How do you cover a greasy patch on a helical protein when polar groups are mixed in with it? That is the problem posed by this site on a DUF6378 domain-containing protein from Pseudomonadota, where phenylalanines and methionines sit beside serine, threonine and arginine.

The target sequence is: MKAHEILQAGIRHMQGRASTYDKPEGERSMPATVAAFNAITGHEMTAEQGWIFMALLKAVRSQQGEYSEDSYQDGAAYFALAGEQAAADRVDPDTNPRG

The starting design is an 87-residue minibinder: NEIARNLNVSSLPKSDQQYLVDLVEPSVDLMEIYRMMNPGASKAELAEKEIGFAKEIGKTAAKAIPGVSQKLVEKELLKRFEESANQ

Here is the predicted structure of the unmutated complex.
Amino acid sequence: MKAHEILQAGIRHMQGRASTYDKPEGERSMPATVAAFNAITGHEMTAEQGWIFMALLKAVRSQQGEYSEDSYQDGAAYFALAGEQAAADRVDPDTNPRG
Amino acid sequence: NEIARNLNVSSLPKSDQQYLVDLVEPSVDLMEIYRMMNPGASKAELAEKEIGFAKEIGKTAAKAIPGVSQKLVEKELLKRFEESANQ
Repeated sequence: MKAHEILQAGIRHMQGRASTYDKPEGERSMPATVAAFNAITGHEMTAEQGWIFMALLKAVRSQQGEYSEDSYQDGAAYFALAGEQAAADRVDPDTNPRG
Repeated sequence: NEIARNLNVSSLPKSDQQYLVDLVEPSVDLMEIYRMMNPGASKAELAEKEIGFAKEIGKTAAKAIPGVSQKLVEKELLKRFEESANQ
């Protein structure tokens, strides 16, 4: 499978995860998911870290001896979602104190 | 979507269905990460965390989207947690 086909499959996987393309902010569930996780486990995971851990899990899966294209497709999608969250976070907390 | 069917929410707007899918699927992966970070945890300890996490996600789903069954969300999560643990 070529690289652009992996990225296109990742887009389709994101369609199954969100209304595909950005509802404005707050429509993604990862913030709520990590809040519930933190409440039960006592961790302090951020939503960005949640997406990063999803991508890392797929990277680990890809190296555990069982080849799966899904690991690369999902990993690409998760890392893109992490980047989206990182951009959103920088607009909120780090920018507001300076402006 | 199979999760949306299992939660009995196929009649809801697609954005609501997708929000629920995005609660369930990452929750399963987060439990897997928890198990990987705690390899010495007993089955009883893991089950306690899974039950608690499923309940919290179920409450979150029912609060965010009226008409969602908290118990169906819990059931779907616990089923998927068990499937993930057997990999």

Each round makes one or more replacements in the current lead, the best design so far. All structures and binding outcomes here are computed, and none has been checked by experiment.

Q: Does the L23H/M36S variant bind more tightly or more loosely than the starting design?

A: More loosely, by prediction. Binder L23, in helix 2, rests against target S29 and T33, while M36 on the same helix has no lasting contact. The variant cannot be placed on the target reliably. A polar histidine may fit poorly where leucine sat, but the two replacements are not tested separately. The start remains the current lead.

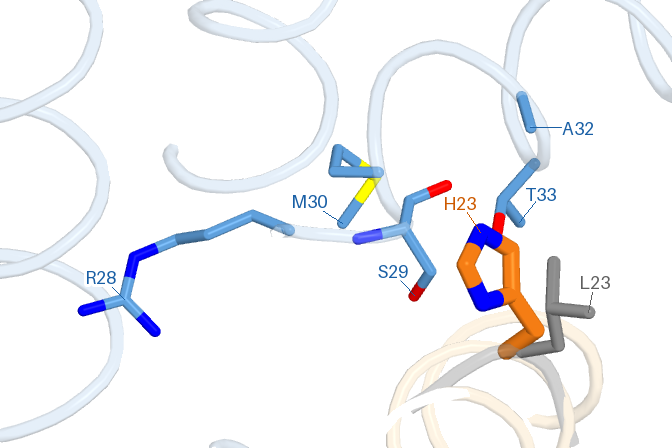
L23H, with the variant laid onto the earlier pose near target S29 and T33, showing the old side chain in gray, the new in orange and target residues in blue. Only one of the repeated predictions is pictured each time, with dashes for its possible hydrogen bonds; the text goes by what most predictions agree on, which may be fewer bonds.

Q: What is S84A likely to do to binding?

A: Likely nothing, according to the prediction. Binder position 84 lies in helix 4, and neither serine nor alanine steadily touches the target, so the lost hydroxyl has no apparent job at the interface. The replacement is not kept.

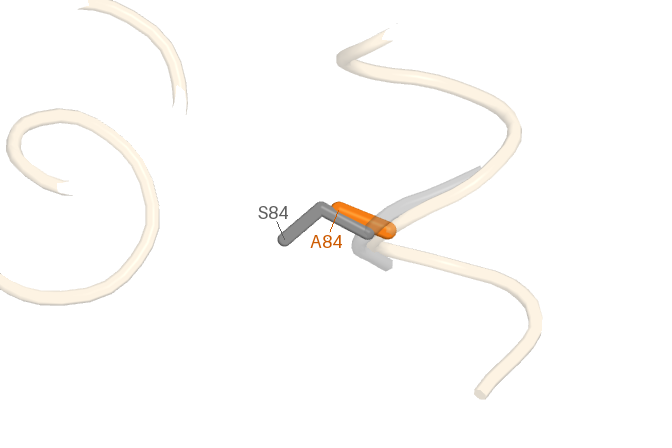
S84A, with the old binder laid onto the new pose and no target residue close enough to draw.

Q: Does Y19N/M36E hurt binding?

A: Yes, it badly hurts predicted binding. Binder Y19, in helix 2, lies against target E27 and S29, a surface that the much shorter asparagine would probably struggle to reach. M36E also adds a charge at a position with no steady contact. No dependable bound structure emerges, so the blame cannot be divided, and both are dropped.

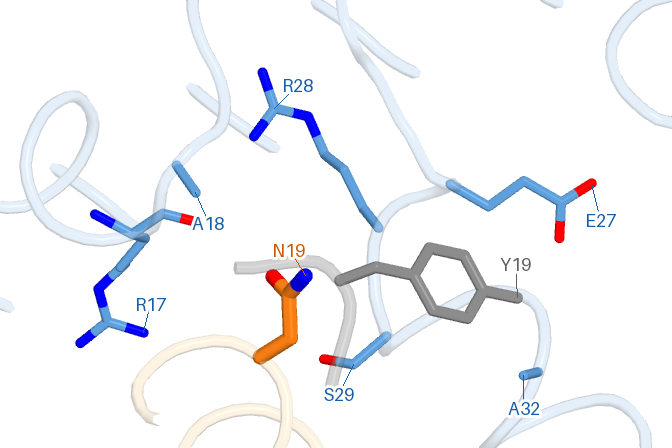
Y19N, with target R17, E27, R28 and S29 nearby.

Q: Does D29G impair binding?

A: No, it improves predicted binding. Binder D29, in helix 2, sits against target M54 and L57, whereas glycine only grazes them. Contacts from binder L23 to target T33 and from binder L30 to target M54 also disappear. The likely benefit is that a carboxylate no longer has to shed water beside hydrophobic side chains. The D29G variant becomes the current lead.

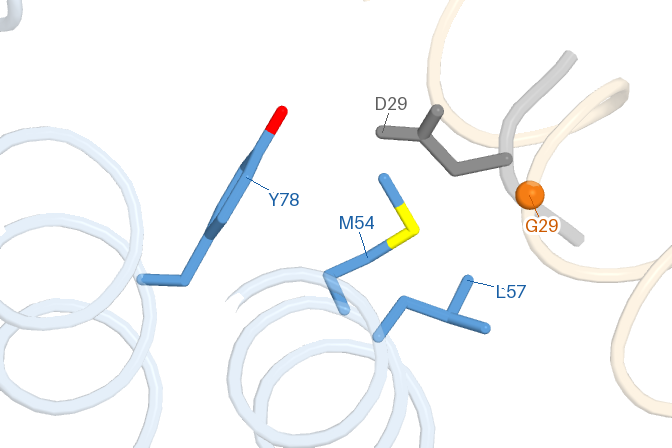
D29G beside target M54, L57 and Y78.

Q: True or false: L30F/Y34I strengthens binding.

A: False; modelled binding gets much weaker. In helix 2, binder L30 touches target F37 and M45, and phenylalanine extends that to M30, T33, V34, G50 and M54. Isoleucine at binder position 34 keeps the tyrosine's contacts with target F37 and T41 but loses H43.

Elsewhere, binder I33 and M37 gain target F37, while binder P26 loses target M30 and binder K49 loses its hydrogen bond to the target I40 backbone. The new ring may wedge the surfaces out of alignment, or the tyrosine may be missed. Neither replacement is kept.

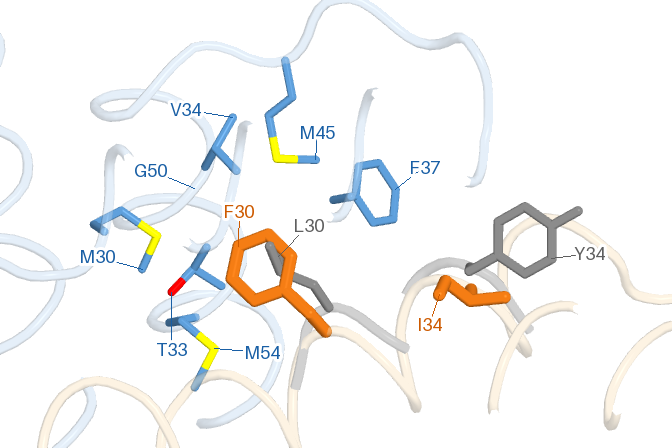
L30F/Y34I among target M30, T33, V34, F37, M45 and M54.

Q: Does K49F make the current lead bind more tightly or more loosely?

A: More loosely, the prediction says. Binder K49, in helix 3, leans on target I40 and hydrogen-bonds to its backbone. Phenylalanine touches target F37, I40 and T41 but cannot donate that bond. Binder L23 gains a backbone hydrogen bond to target S29 and a contact with T33, evidently without making up the difference. This spot may prefer a flexible chain with a polar tip, and lysine stays.

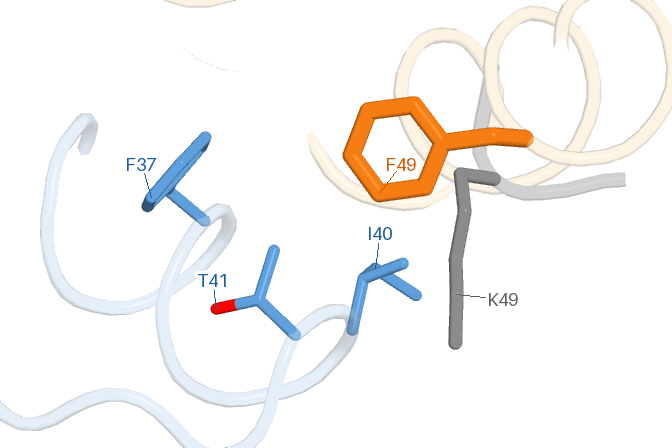
K49F next to target F37, I40 and T41.

Q: What is I33P/Y34L likely to do to binding?

A: It is expected to diminish it sharply. Binder I33 touches target F53 and L57, and proline retains only F53. Leucine at binder position 34 holds target F37 and T41 but gives up H43, while binder L30 picks up target F53. Proline lacks a backbone amide hydrogen and may distort helix 2, though losing the tyrosine could matter too. The current lead stands.

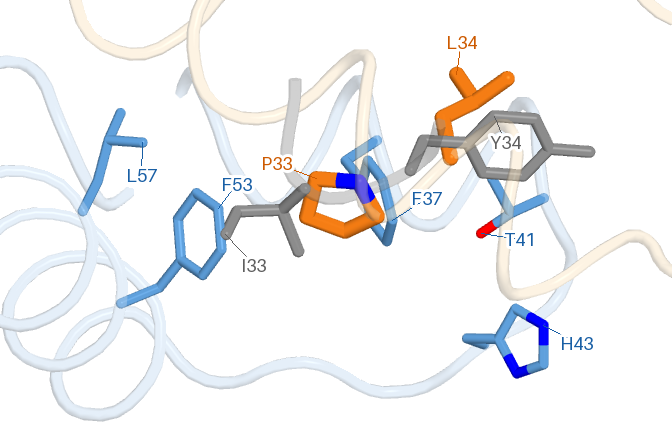
I33P/Y34L with target F37, T41, H43, F53 and L57.

Q: Does E56D/I57P hurt binding?

A: Yes, the predicted damage is severe. In helix 3, binder E56 meets target I40, and binder I57 covers target T33 and A36. The variant has no trustworthy placement on the target. Proline plausibly disrupts the helix and aspartate has less reach than glutamate, but their effects cannot be separated. Both are discarded.

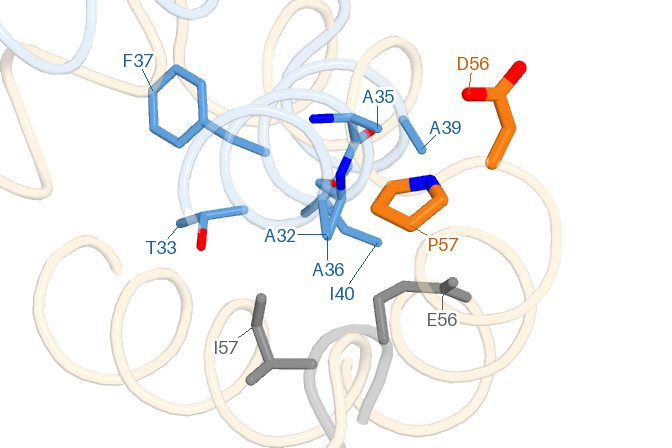
E56D/I57P, with the variant laid onto the earlier pose near target T33, A36 and I40.

Q: Does G29A/N38E impair binding?

A: Yes, computed binding is impaired. Alanine at binder position 29 contacts target F53, where glycine only brushed M54 and L57. In a binder loop, E38 forms a hydrogen bond to target H43, which asparagine scarcely reached. These look like gains, so the contacts do not explain the result. Room at position 29 may be tight, or the added charge may be costly. Neither goes forward.

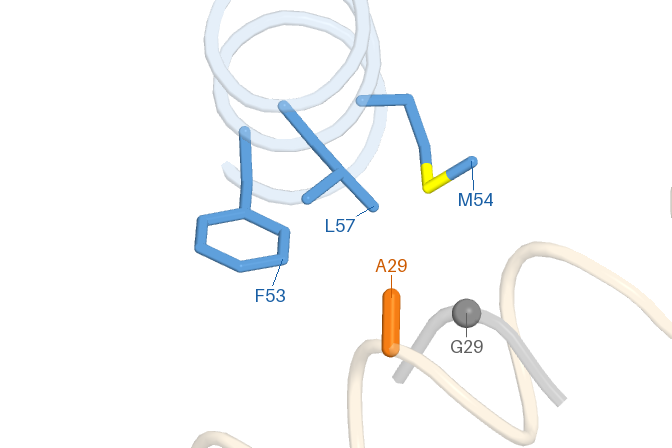
G29A facing target F53, M54 and L57.

Q: True or false: L23T strengthens binding.

A: False; predicted binding is essentially unchanged. Binder L23 rests on target S29, while the smaller threonine just skims S29 and T33. Leucine's contact therefore seems dispensable, which suggests that the earlier L23H/M36S loss involves more than simply removing it. The current lead keeps L23.

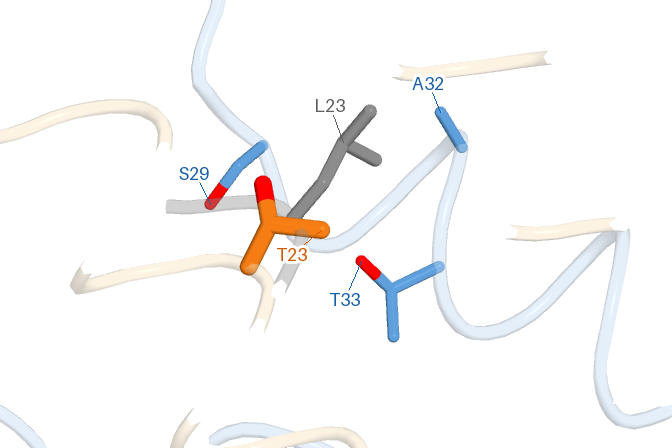
L23T near target S29, A32 and T33.

Q: Does P26K/E56L bind more tightly or more loosely than the current lead?

A: Neither; it is predicted to bind about as well. Binder P26, in helix 2, touches target M30 and M54. Lysine instead hydrogen-bonds to target S29 and lies along S29, M30, T33 and W51. Leucine at binder position 56 adds target A36 to the existing I40 contact. Binder L23 also gains target T33, and binder L30 gains T33 and V34. The cost of partly burying a charge might offset all this, and the pair is not kept.

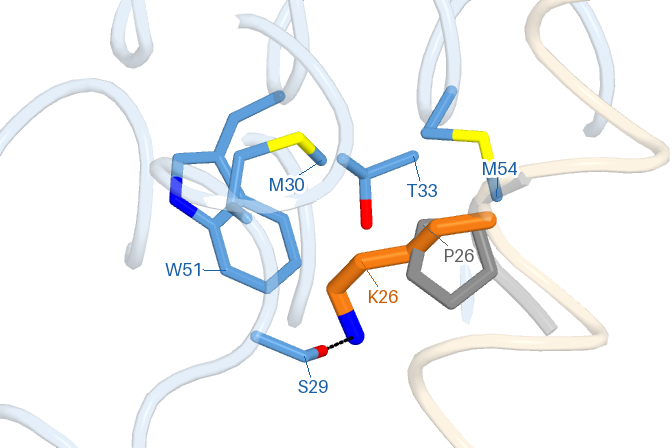
P26K among target S29, M30, T33, W51 and M54.

Q: What is P13S/P26Q likely to do to binding?

A: Likely enhance it, by prediction. Glutamine at binder position 26 keeps proline's contacts with target M30 and M54, adds W51, and hydrogen-bonds to S29 and T33. Binder L23 regains target T33, and binder L30 reaches target V34.

A neutral amide seems well suited to hydroxyls bordering a hydrophobic surface. Binder position 13, in a loop, makes no lasting contact before or after, so P26Q is the likelier contributor, although it is not tested alone. Both join D29G in the current lead.

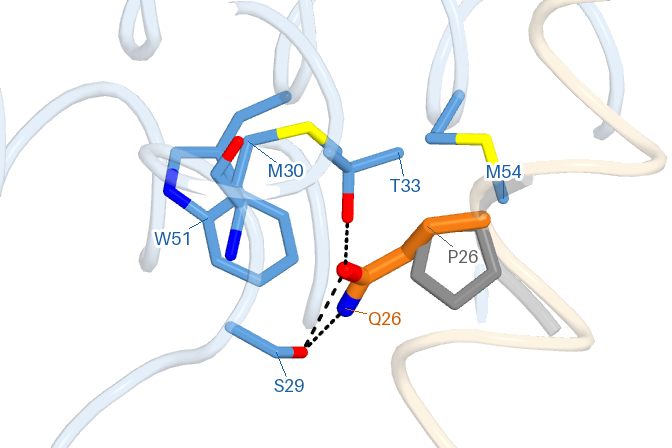
P26Q with target S29, M30, T33, W51 and M54.

Q: Does L30K hurt binding?

A: Yes, predicted binding suffers greatly. Binder L30 now nestles among target T33, V34, F37 and M45, and with lysine there the complex cannot be modelled with confidence. This single replacement probably forces a charge into a largely hydrophobic hollow with nothing to neutralize it. Leucine stays.

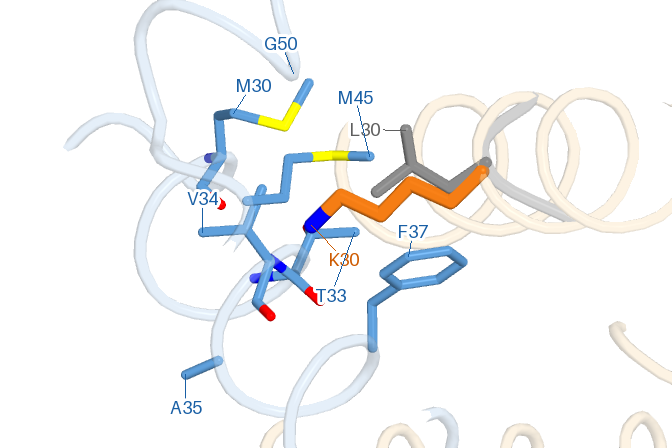
L30K, with the variant laid onto the earlier pose near target T33, V34, F37 and M45.

Q: Does F53V impair binding?

A: No; modelled binding is left intact. Binder F53, in helix 3, spans target A36, F37 and I40, while valine reaches only I40. Binder L23 and I57 lose target T33, but binder M31 gains target F37, perhaps covering for the missing ring. With no improvement, the current lead retains phenylalanine.

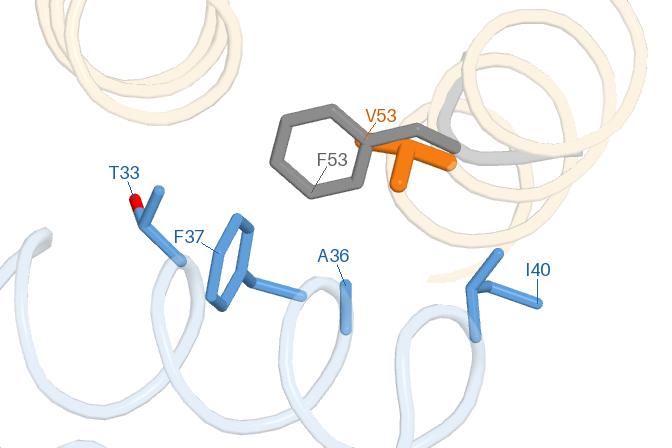
F53V beside target T33, A36, F37 and I40.

Q: True or false: S15D strengthens binding.

A: False; computed binding stays about the same. Binder S15, early in helix 2, grazes target T20, and aspartate makes similarly faint contact with target S19 and T20. Binder L23 loses target S29. The new charge probably stays in water at the rim of the interface, and it is not carried forward.

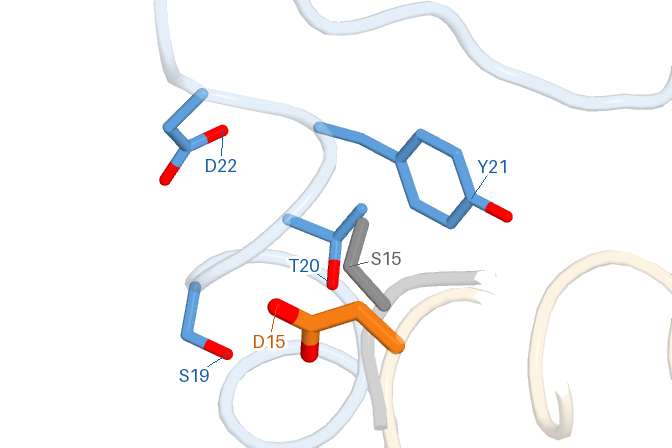
S15D near target S19, T20, Y21 and D22.

Q: Does Q26W/Y34S bind more tightly or more loosely than the current lead?

A: Far more loosely, by prediction. Tryptophan at binder position 26 spreads over target Y21, S29, M30, T33, W51, M54 and Y78. It hydrogen-bonds to Y78 but forfeits glutamine's bonds to S29 and T33. Serine at binder position 34 still touches target F37 and hydrogen-bonds to H43, but loses T41.

Binder D22 gains a hydrogen bond to target Y21, and binder K49 now touches target T41 and bonds to its backbone. Meanwhile binder L23 loses target S29, and binder I57 loses target A36. The bulky indole may shift the binder, or serine may leave too much of the tyrosine's space empty. Both are dropped.

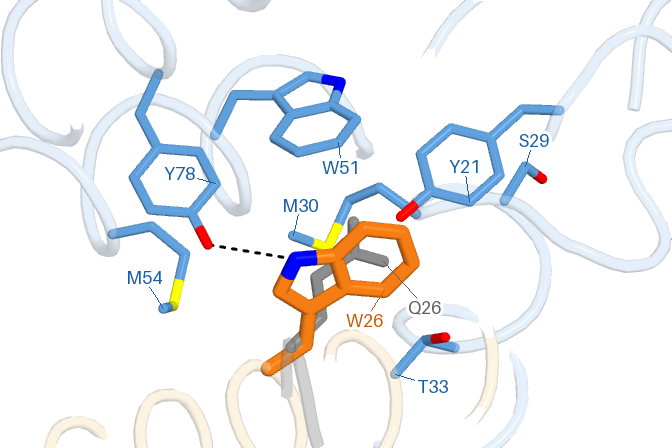
Q26W among target Y21, S29, M30, T33, W51, M54 and Y78.

The best design overall carries P13S/P26Q/D29G. It is predicted to bind far better than the start, with a confidently modelled interface.

Its sequence is: NEIARNLNVSSLSKSDQQYLVDLVEQSVGLMEIYRMMNPGASKAELAEKEIGFAKEIGKTAAKAIPGVSQKLVEKELLKRFEESANQ

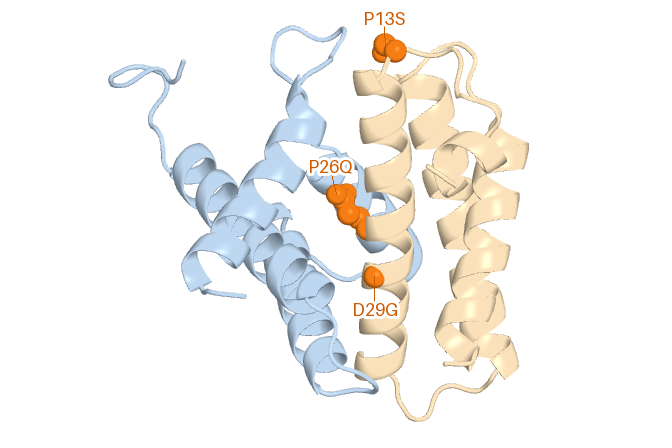
The whole final complex, with the target pale blue, the binder pale orange and the side chains changed by P13S/P26Q/D29G as orange spheres.

So what does this target want? The predictions favor an interface carried by binder helix 2. They favor leucine at position 30, against target V34, F37 and M45, and glycine over aspartate at 29, opposite target M54 and L57. From paired replacements, they more tentatively favor a neutral glutamine at 26 to bond with target S29 and T33, isoleucine at 33, and tyrosines at 19 and 34. Helix 3 supports this around target A36 and I40, with lysine preferred to phenylalanine at binder position 49 and isoleucine supplying hydrophobic contact at 57. Binder positions 15, 23, 53 and 84 each tolerate at least one alternative.

The predictions disfavor charge against the hydrophobic patch, as with binder D29 or K30. Variants with proline at 33 or 57 fare poorly, as do those that pair a larger ring at 26 or 30 with the loss of binder Y34. On this surface, predicted binding rewards matching each side chain to its neighbors' chemistry more than simply touching more of them.